# Designing a nanobody against a gammaproteobacterial integrase

The target is an integrase from Gammaproteobacteria, possibly a single domain of it.

Target sequence: MEQWVRERVDTYLRHGGKTSRRAMVKRLIAILLDIRQYEPGVRQPPQIGRAHIHRYWARQSQLADRTRQDHWYALCLLWALLERPGEPPKPPLV

Starting nanobody, numbered sequentially along the chain: QVQLQESGGGSVQAGGSLTLSCAASGYTFSRHAMGWFRQAPGKENEGVAAISSSGGSTTYADSVKGRFTISRDNAKDTVYLRMNSLKPEDTAIYYCASLILGGLSPEFVLYWGQGTQVTVSS

Computed backbone of the complex, before any changes:
């Protein structure tokens, strides 16, 4: 998980303005580790589908709205790195 | 390896026009929103224009609205910025960018281009 992300974000981090880009990458890695822990078929980020993200949001139902939005931005980074069309599933009530 | 290469910059008199081009390679261009950003000497980077992956939705900074037009050609992996009615205040380095999310915030940039200078003389 972590190495897959770090291999693909070098340019993103190098051109980063502030620590916010590093915080986004750390947040994405934490999300991916949570999904791997709860999803037996997920070993690497390309195996993550929309259903995994919906179940992730169900596990995070107690996070504040601002925190869930920050997590969604990190998932947008994941979608872009995976070159997927559209956007990841949004958190409920965002 | 992702590359974004701008071209079409240069010097022009106030009231003139330029068209910037940005050729993309090393990733699936048609799946990403694109934008143009600029940085004048001693100023912060600002978003100028953004276009959705399909080209169906565009956003402009208020300072360029009505004068600049962003467009894209997904068959050629190229994004354009047509700049009309140029003013000395438009003098800056212009950067093409691939975006993780549509918008004018630099925080949404995934890949940056090399930059091209635009100079507008009065």

All structures and binding outcomes here are computed predictions, and none comes from an experiment.

## p.Arg31Lys and p.Ile100Lys

With p.Arg31Lys in CDR1 and p.Ile100Lys in CDR3, the candidate is less likely to bind, by the model. The first mutation keeps a positive charge, while the second puts one in place of a hydrophobic side chain. Neither this candidate nor the starting design is placed reliably on the target, so contacts cannot explain the decline. The starting design remains the parent.

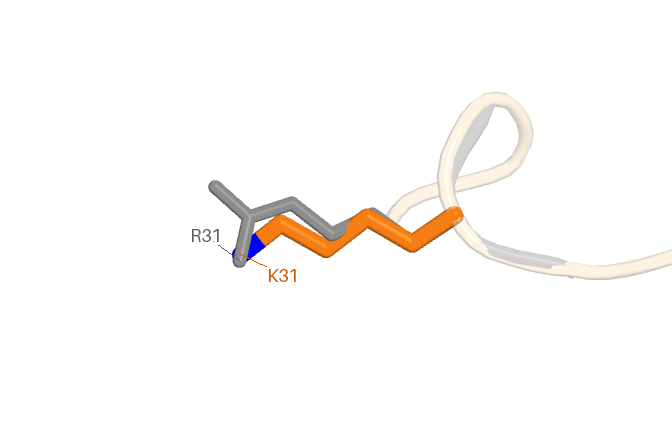
Close-up of p.Arg31Lys, with the old binder laid onto the new pose (old side chain gray, new orange, target residues blue, though none is near enough to be drawn). Only one of the repeated predictions is pictured each time, with dashes for its possible hydrogen bonds; the description keeps to bonds found in a majority of the models.

## p.Leu101Phe and p.Val109Thr

The CDR3 mutations p.Leu101Phe and p.Val109Thr leave the predicted chance of binding about the same. A pose does emerge: the Phe101 ring rests against target Trp72, Tyr73 and Glu87, and Thr109 hydrogen-bonds to target Arg21 through its backbone and its hydroxyl. These plausible contacts bring no overall gain, and the parent stays.

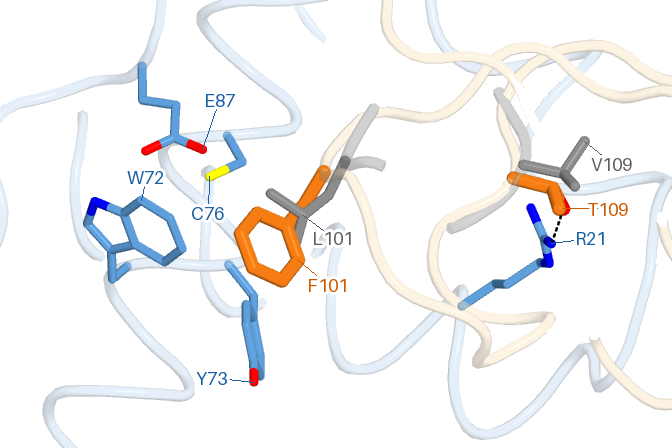
p.Leu101Phe and p.Val109Thr beside target Arg21, Trp72, Tyr73, Cys76 and Glu87.

## p.Ile100Val and p.Pro106Tyr

Combining p.Ile100Val with p.Pro106Tyr is expected to hurt. Valine shortens the hydrophobic side chain at 100, and tyrosine replaces a rigid CDR3 proline with a bulky aromatic residue. The model finds no dependable pose before or after, leaving the cause unclear. Both mutations are dropped.

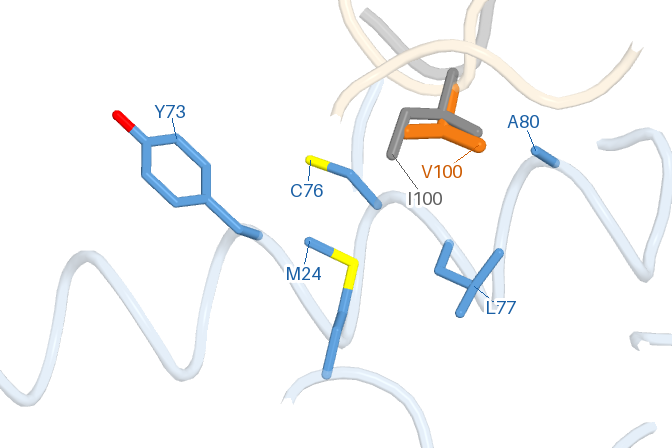
p.Ile100Val near target Met24, Tyr73, Cys76, Leu77 and Ala80.

## p.Ile100Phe and p.Glu107Thr

The pair p.Ile100Phe and p.Glu107Thr makes the candidate far more likely to bind, by the model. Where the parent has no settled pose, Phe100 now nestles against target Tyr12, Met24, Cys76 and Leu77, a largely hydrophobic patch built from helices. Thr107 hydrogen-bonds to target Ser20 and, through its backbone, to target Tyr12.

A flat, nonpolar ring plausibly suits that patch, while a short hydroxyl side chain suits the nearby serine. Because the mutations arrive together, their shares of the gain are unknown. This candidate becomes the parent.

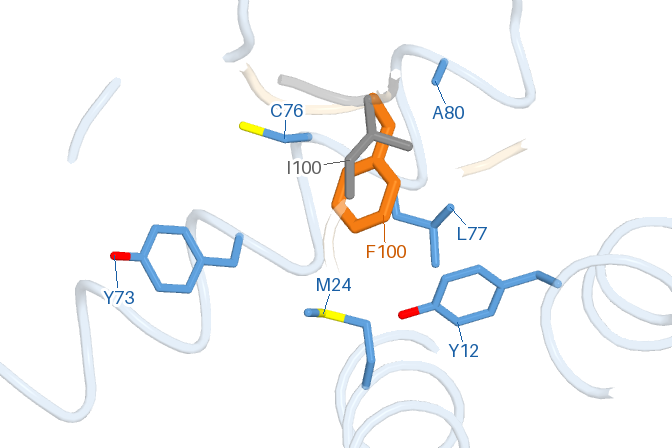
p.Ile100Phe among target Tyr12, Met24, Tyr73, Cys76, Leu77 and Ala80.

## p.Arg31Leu and p.Leu110Asp

Introducing p.Arg31Leu and p.Leu110Asp is expected to hurt badly. In the parent, Arg31 grazes the target loop at Glu83, Arg84 and Pro85, and CDR3's Leu110 lightly brushes target Thr11, Tyr12, Leu77, Ala80 and Leu81. The candidate loses its reliable pose. Aspartate may pay a price for bringing charge to such nonpolar surroundings, though Leu31 could also contribute. The parent is retained.

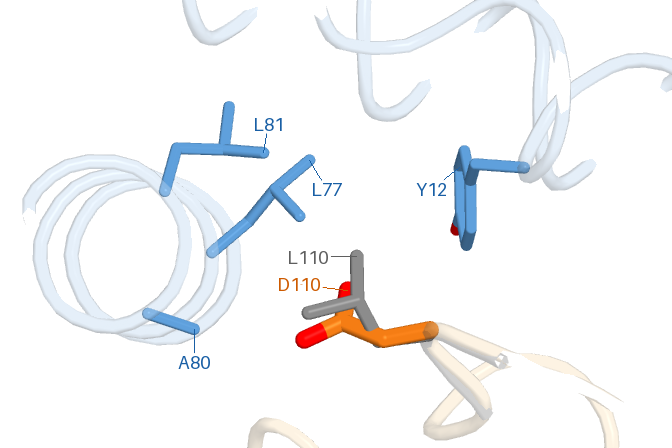
p.Leu110Asp, with the variant laid onto the earlier design's pose, near target Tyr12, Leu77, Ala80 and Leu81.

## p.Val109Ile and p.Leu110Val

With p.Val109Ile and p.Leu110Val, the model rates binding as far less likely. The parent's Val109 bonds through its backbone to target Arg21, next to the lightly touching Leu110, but the candidate cannot be placed with confidence. Both swaps preserve hydrophobic character, so this stretch of CDR3 may be sensitive to size and branching. Neither is kept.

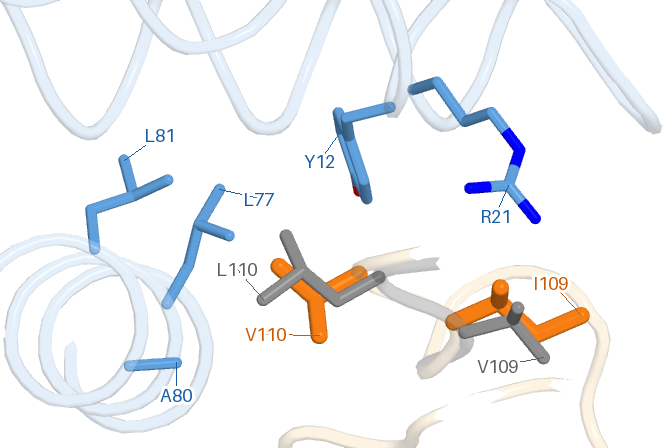
p.Val109Ile and p.Leu110Val with target Tyr12, Arg21, Leu77, Ala80 and Leu81.

## p.Arg31Ile and p.Pro106Gln

Together, p.Arg31Ile and p.Pro106Gln are expected to help. Arg31 only skims the target loop, whereas Ile31 packs against target Glu83 and Pro85. A compact hydrophobic side chain may fit the proline ring and the glutamate's carbon stem better than a long, charged one. Gln106 keeps the backbone hydrogen bond that Pro106 makes to target Arg21. The visible change is at 31, although glutamine may contribute too. Both mutations pass into the new parent.

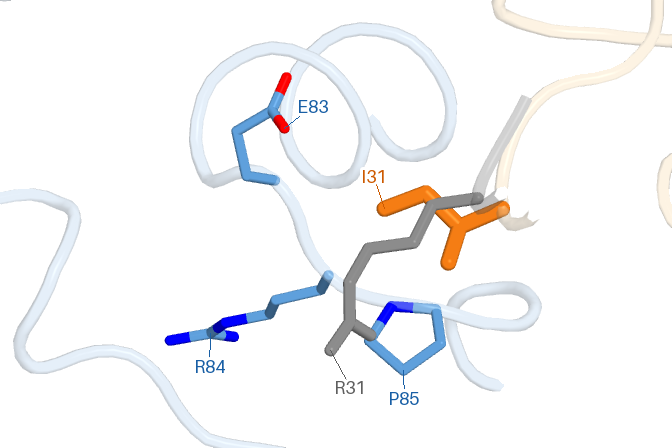
p.Arg31Ile against target Glu83, Arg84 and Pro85.

## p.Tyr27Val and p.Thr107Gly

The candidate carrying p.Tyr27Val and p.Thr107Gly is far less likely to bind, by the model. In CDR1, residue 27 makes only glancing contact with target Glu83 either way. Gly107, however, loses threonine's hydrogen bonds to target Tyr12 and Ser20 and merely brushes target Tyr12 and Arg21. Binder Phe108 also comes off target Tyr73. Removing the hydroxyl and adding flexibility probably loosens this part of CDR3. The parent stands.

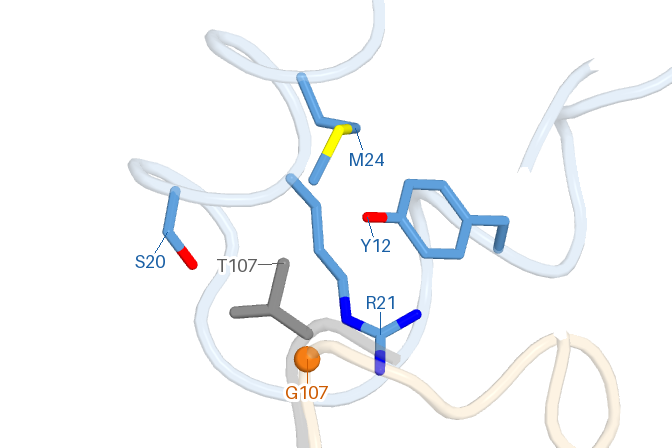
p.Thr107Gly near target Tyr12, Ser20, Arg21 and Met24.

## p.Ile31Leu and p.Phe100Tyr

Pairing p.Ile31Leu with p.Phe100Tyr is expected to hurt considerably. Leu31 holds on to target Pro85 but no longer packs against target Glu83. Tyr100 preserves the parent's packing with target Tyr12, Cys76 and Leu77, and even adds a hydrogen bond to that tyrosine. The bond may not repay the cost of taking a hydroxyl out of water, or the poorer fit at 31 may be responsible. The candidate is discarded.

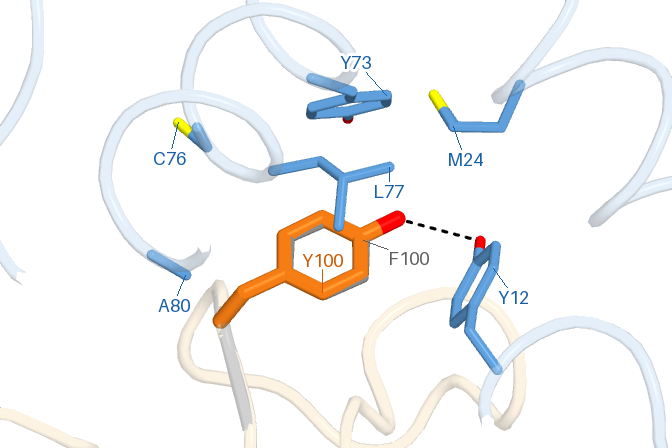
p.Phe100Tyr among target Tyr12, Met24, Tyr73, Cys76, Leu77 and Ala80.

## p.Phe100Leu and p.Val109Leu

After p.Phe100Leu and p.Val109Leu, predicted binding is far less likely. Leu100 touches target Cys76 and Leu77 but loses target Tyr12. Leu109 keeps its backbone bond to target Arg21, yet Gln106 loses its own, and Thr107 gives up its bonds to target Tyr12 and Ser20.

New contacts appear: binder Leu101 meets target Glu87, Thr107 meets target Tyr73, and the Leu110 backbone bonds to target Arg21. CDR3 seems to have shifted into a less favorable arrangement, and the parent is unchanged.

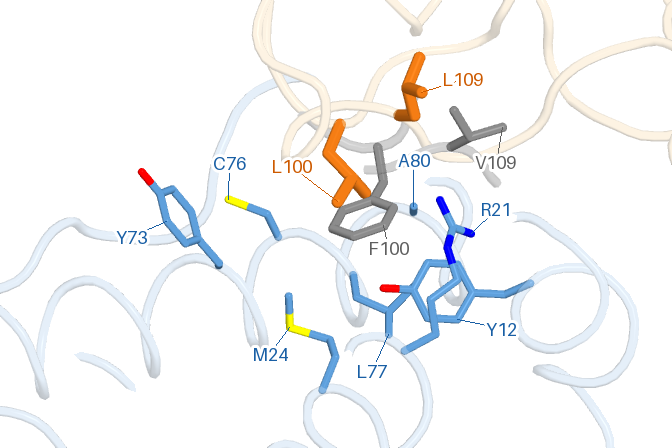
p.Phe100Leu and p.Val109Leu with target Tyr12, Arg21, Met24, Tyr73, Cys76, Leu77 and Ala80.

## p.Phe100Ile and p.Gln106Pro

Restoring the starting residues through p.Phe100Ile and p.Gln106Pro is expected to hurt a great deal. Ile100 packs against target Cys76, Leu77 and Ala80 but not target Tyr12, which binder Leu110 now contacts. Pro106 retains the backbone bond to target Arg21. Since proline was already compatible with a good pose alongside Phe100, the missing ring is the likelier cause. Neither reversion is adopted.

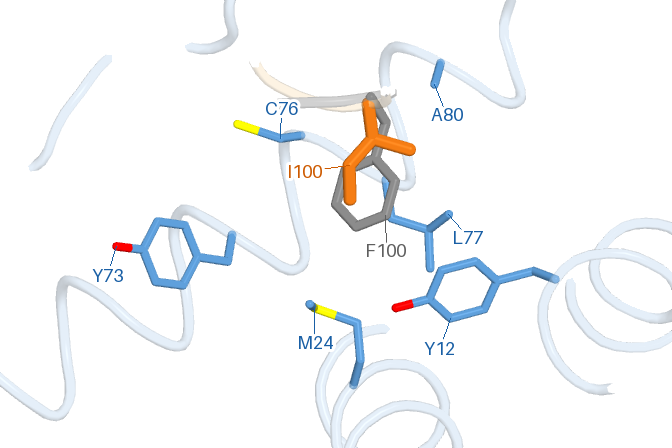
p.Phe100Ile beside target Tyr12, Met24, Tyr73, Cys76, Leu77 and Ala80.

## p.His32Tyr and p.Thr107Asn

With p.His32Tyr and p.Thr107Asn, the candidate is less likely to bind, by the model. In CDR1, Tyr32 packs on target Ala80 as histidine does and adds a hydrogen bond to its backbone. Asn107 reproduces threonine's bonds to target Tyr12 and Ser20. What disappears is the hydrogen bond from binder Thr28 to target Glu83, perhaps because the larger ring nudges CDR1. The parent carries on.

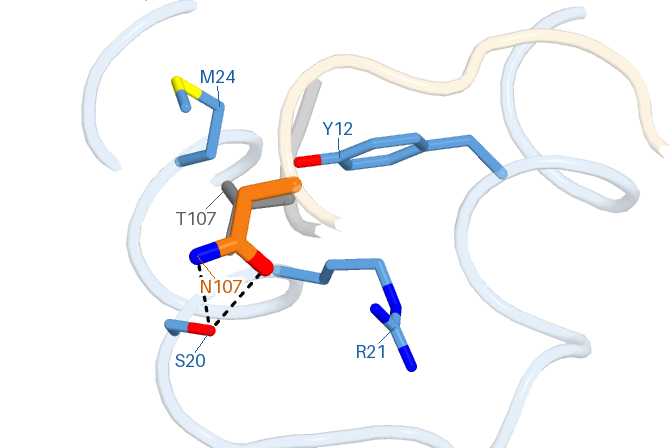
p.Thr107Asn near target Tyr12, Ser20, Arg21 and Met24.

## p.Phe100Trp and p.Phe108Leu

The mutations p.Phe100Trp and p.Phe108Leu are expected to do substantial harm. Trp100 keeps target Cys76 and Leu77 but trades target Tyr12 for Tyr73. Phe108 rests on that same Tyr73 in the parent, whereas Leu108 makes no lasting target contact. Binder Leu101 also leaves target Trp72, and Thr107 loses its bond to target Ser20. An oversized ring at 100, a missing ring at 108, or both may unseat the loop. Both are rejected.

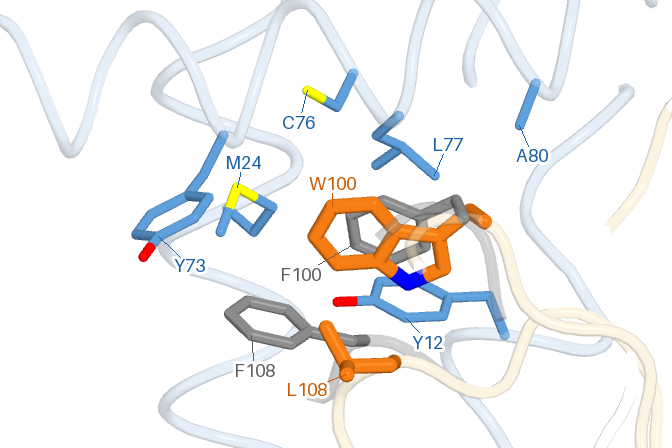
p.Phe100Trp among target Tyr12, Met24, Tyr73, Cys76, Leu77 and Ala80.

## p.Ile31Ala and p.His32Phe

Changing CDR1 with p.Ile31Ala and p.His32Phe makes binding less likely, by the model. Isoleucine's packing against target Glu83 and Pro85 dwindles to a light touch along that loop, probably because alanine is too short. Phe32 keeps target Ala80 and also packs against target Glu83, but its ring cannot form histidine's kind of hydrogen bond. The parent is kept.

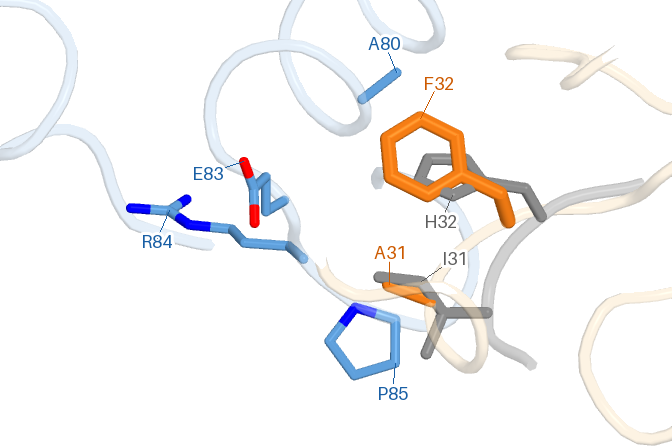
p.Ile31Ala and p.His32Phe against target Ala80, Glu83, Arg84 and Pro85.

## p.Phe100Ile and p.Leu101Ala

Applying p.Phe100Ile and p.Leu101Ala is expected to hurt severely. Ile100 again exchanges target Tyr12 for Ala80, with binder Leu110 picking up the tyrosine. Leu101 spans target Trp72 and Tyr73, while Ala101 touches target Tyr73 and Cys76 and misses the tryptophan. Hydrogen bonds from binder Thr28 to target Glu83 and from Thr107 to target Ser20 also vanish. Shrinking these neighbors plausibly leaves the hydrophobic surface underfilled, and the candidate is set aside.

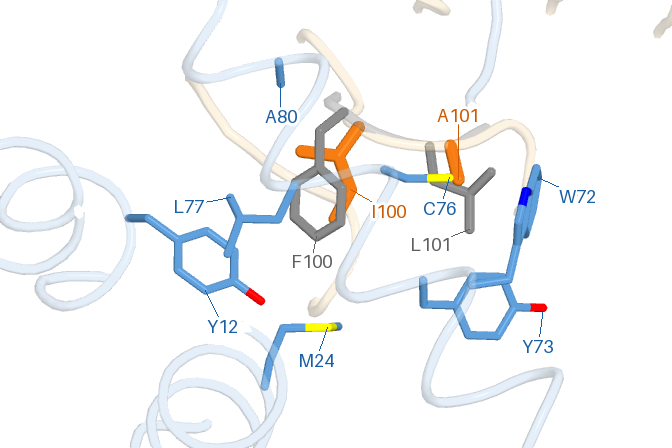
p.Phe100Ile and p.Leu101Ala with target Tyr12, Met24, Trp72, Tyr73, Cys76, Leu77 and Ala80.

## p.Phe100Leu and p.Gln106Pro

The model finds the candidate with p.Phe100Leu and p.Gln106Pro far less likely to bind. Leu100 only skims target Cys76, Leu77 and Ala80, and Pro106 loses steady contact altogether. Thr107 no longer bonds to target Tyr12 or Ser20, and Phe108 leaves target Tyr73. Instead, binder Leu110 engages target Arg21 and Ala80, and binder Tyr111 reaches target Thr11. Leucine at 100 again accompanies a rearranged CDR3, suggesting that phenylalanine helps position the loop. The parent remains.

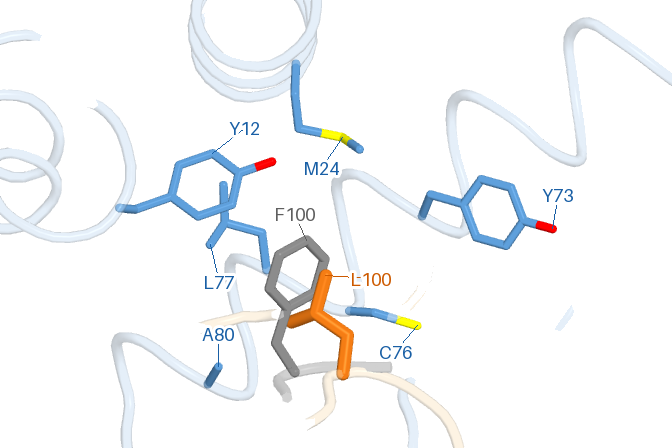
p.Phe100Leu near target Tyr12, Met24, Tyr73, Cys76, Leu77 and Ala80.

## p.Phe100Trp and p.Leu101Val

Together, p.Phe100Trp and p.Leu101Val are expected to hurt greatly. Trp100 spreads over target Met24, Tyr73, Cys76 and Leu77 but again misses target Tyr12. The shorter Val101 contacts target Tyr73 and Cys76 and loses target Trp72. Broader coverage at 100 apparently cannot replace the parent's particular fit, though either mutation could be responsible. Neither goes forward.

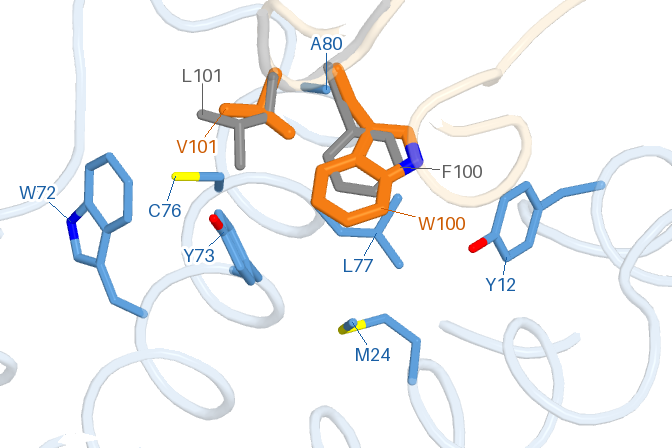
p.Phe100Trp and p.Leu101Val among target Tyr12, Met24, Trp72, Tyr73, Cys76, Leu77 and Ala80.

## p.Gly103Ser and p.Gln106His

With p.Gly103Ser and p.Gln106His in CDR3, the candidate is more likely to bind, by the model. His106 keeps the backbone bond to target Arg21 and adds packing against target Gly16, whose lack of a side chain may let the ring approach closely. Binder Phe100 and Phe108 both gain contact with target Met24. Residue 103 has no steady target contact before or after, although serine could help by restraining the loop. Both mutations are carried forward.

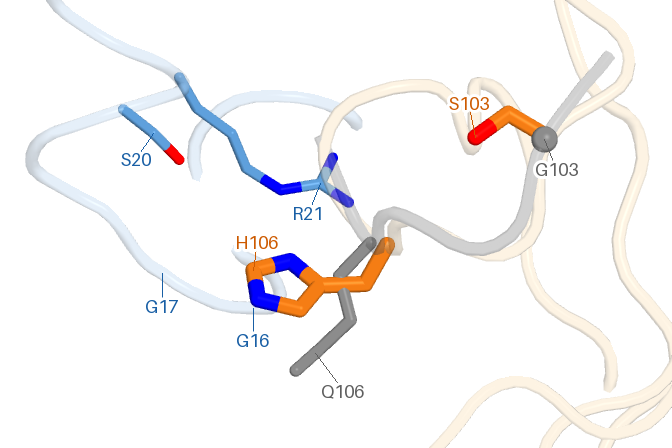
p.Gly103Ser and p.Gln106His with target Gly16, Gly17, Ser20 and Arg21.

## The resulting design

That last candidate is the best overall. It carries p.Arg31Ile, p.Ile100Phe, p.Gly103Ser, p.Pro106His and p.Glu107Thr. By the model, it has a confident interface and is far more likely to bind than the starting design.

Final sequence: QVQLQESGGGSVQAGGSLTLSCAASGYTFSIHAMGWFRQAPGKENEGVAAISSSGGSTTYADSVKGRFTISRDNAKDTVYLRMNSLKPEDTAIYYCASLFLGSLSHTFVLYWGQGTQVTVSS

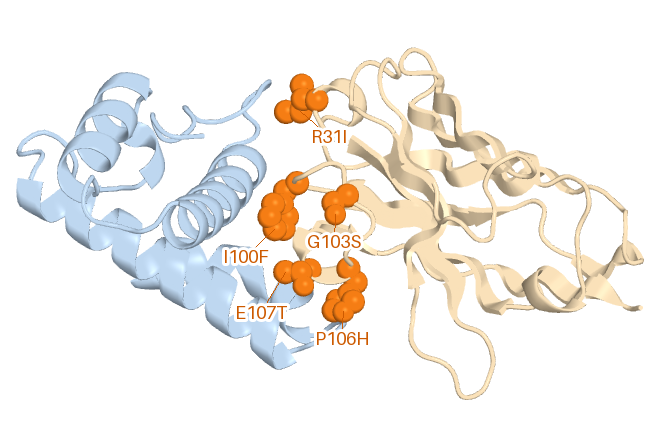
The whole final complex, with the target pale blue, the binder pale orange and side chains that differ from the start as orange spheres.

## What this target wants from a binder

The predictions favor a hydrophobic CDR3 core against the target's helices. Phe100 covers target Tyr12, Met24, Cys76 and Leu77. Leu101 reaches target Trp72 and Tyr73, and the Phe108 ring lies against target Met24 and Tyr73.

Around this core, they favor a small hydrogen-bonding side chain at 107, with threonine engaging target Ser20 and its backbone engaging target Tyr12. The backbones of His106 and Val109 hold target Arg21, while the histidine ring meets target Gly16. Framework Trp112 adds packing on target His15.

In CDR1, they favor the branched, nonpolar Ile31 along the target's Glu83 to Pro85 loop. Thr28 and His32 supply hydrogen bonds to target Glu83, and His32 also rests on target Ala80.

Every mutation was tested with a partner, so the cautions are inferences. The predictions argue against replacing Phe100 with aliphatic residues, tyrosine or tryptophan, and against shortening residues 31, 101 or 108. They also disfavor glycine at 107, larger rings at 32, and charging or reshaping Leu110. Above all, they favor preserving the fit of the whole loop, since a new contact often comes at the expense of others.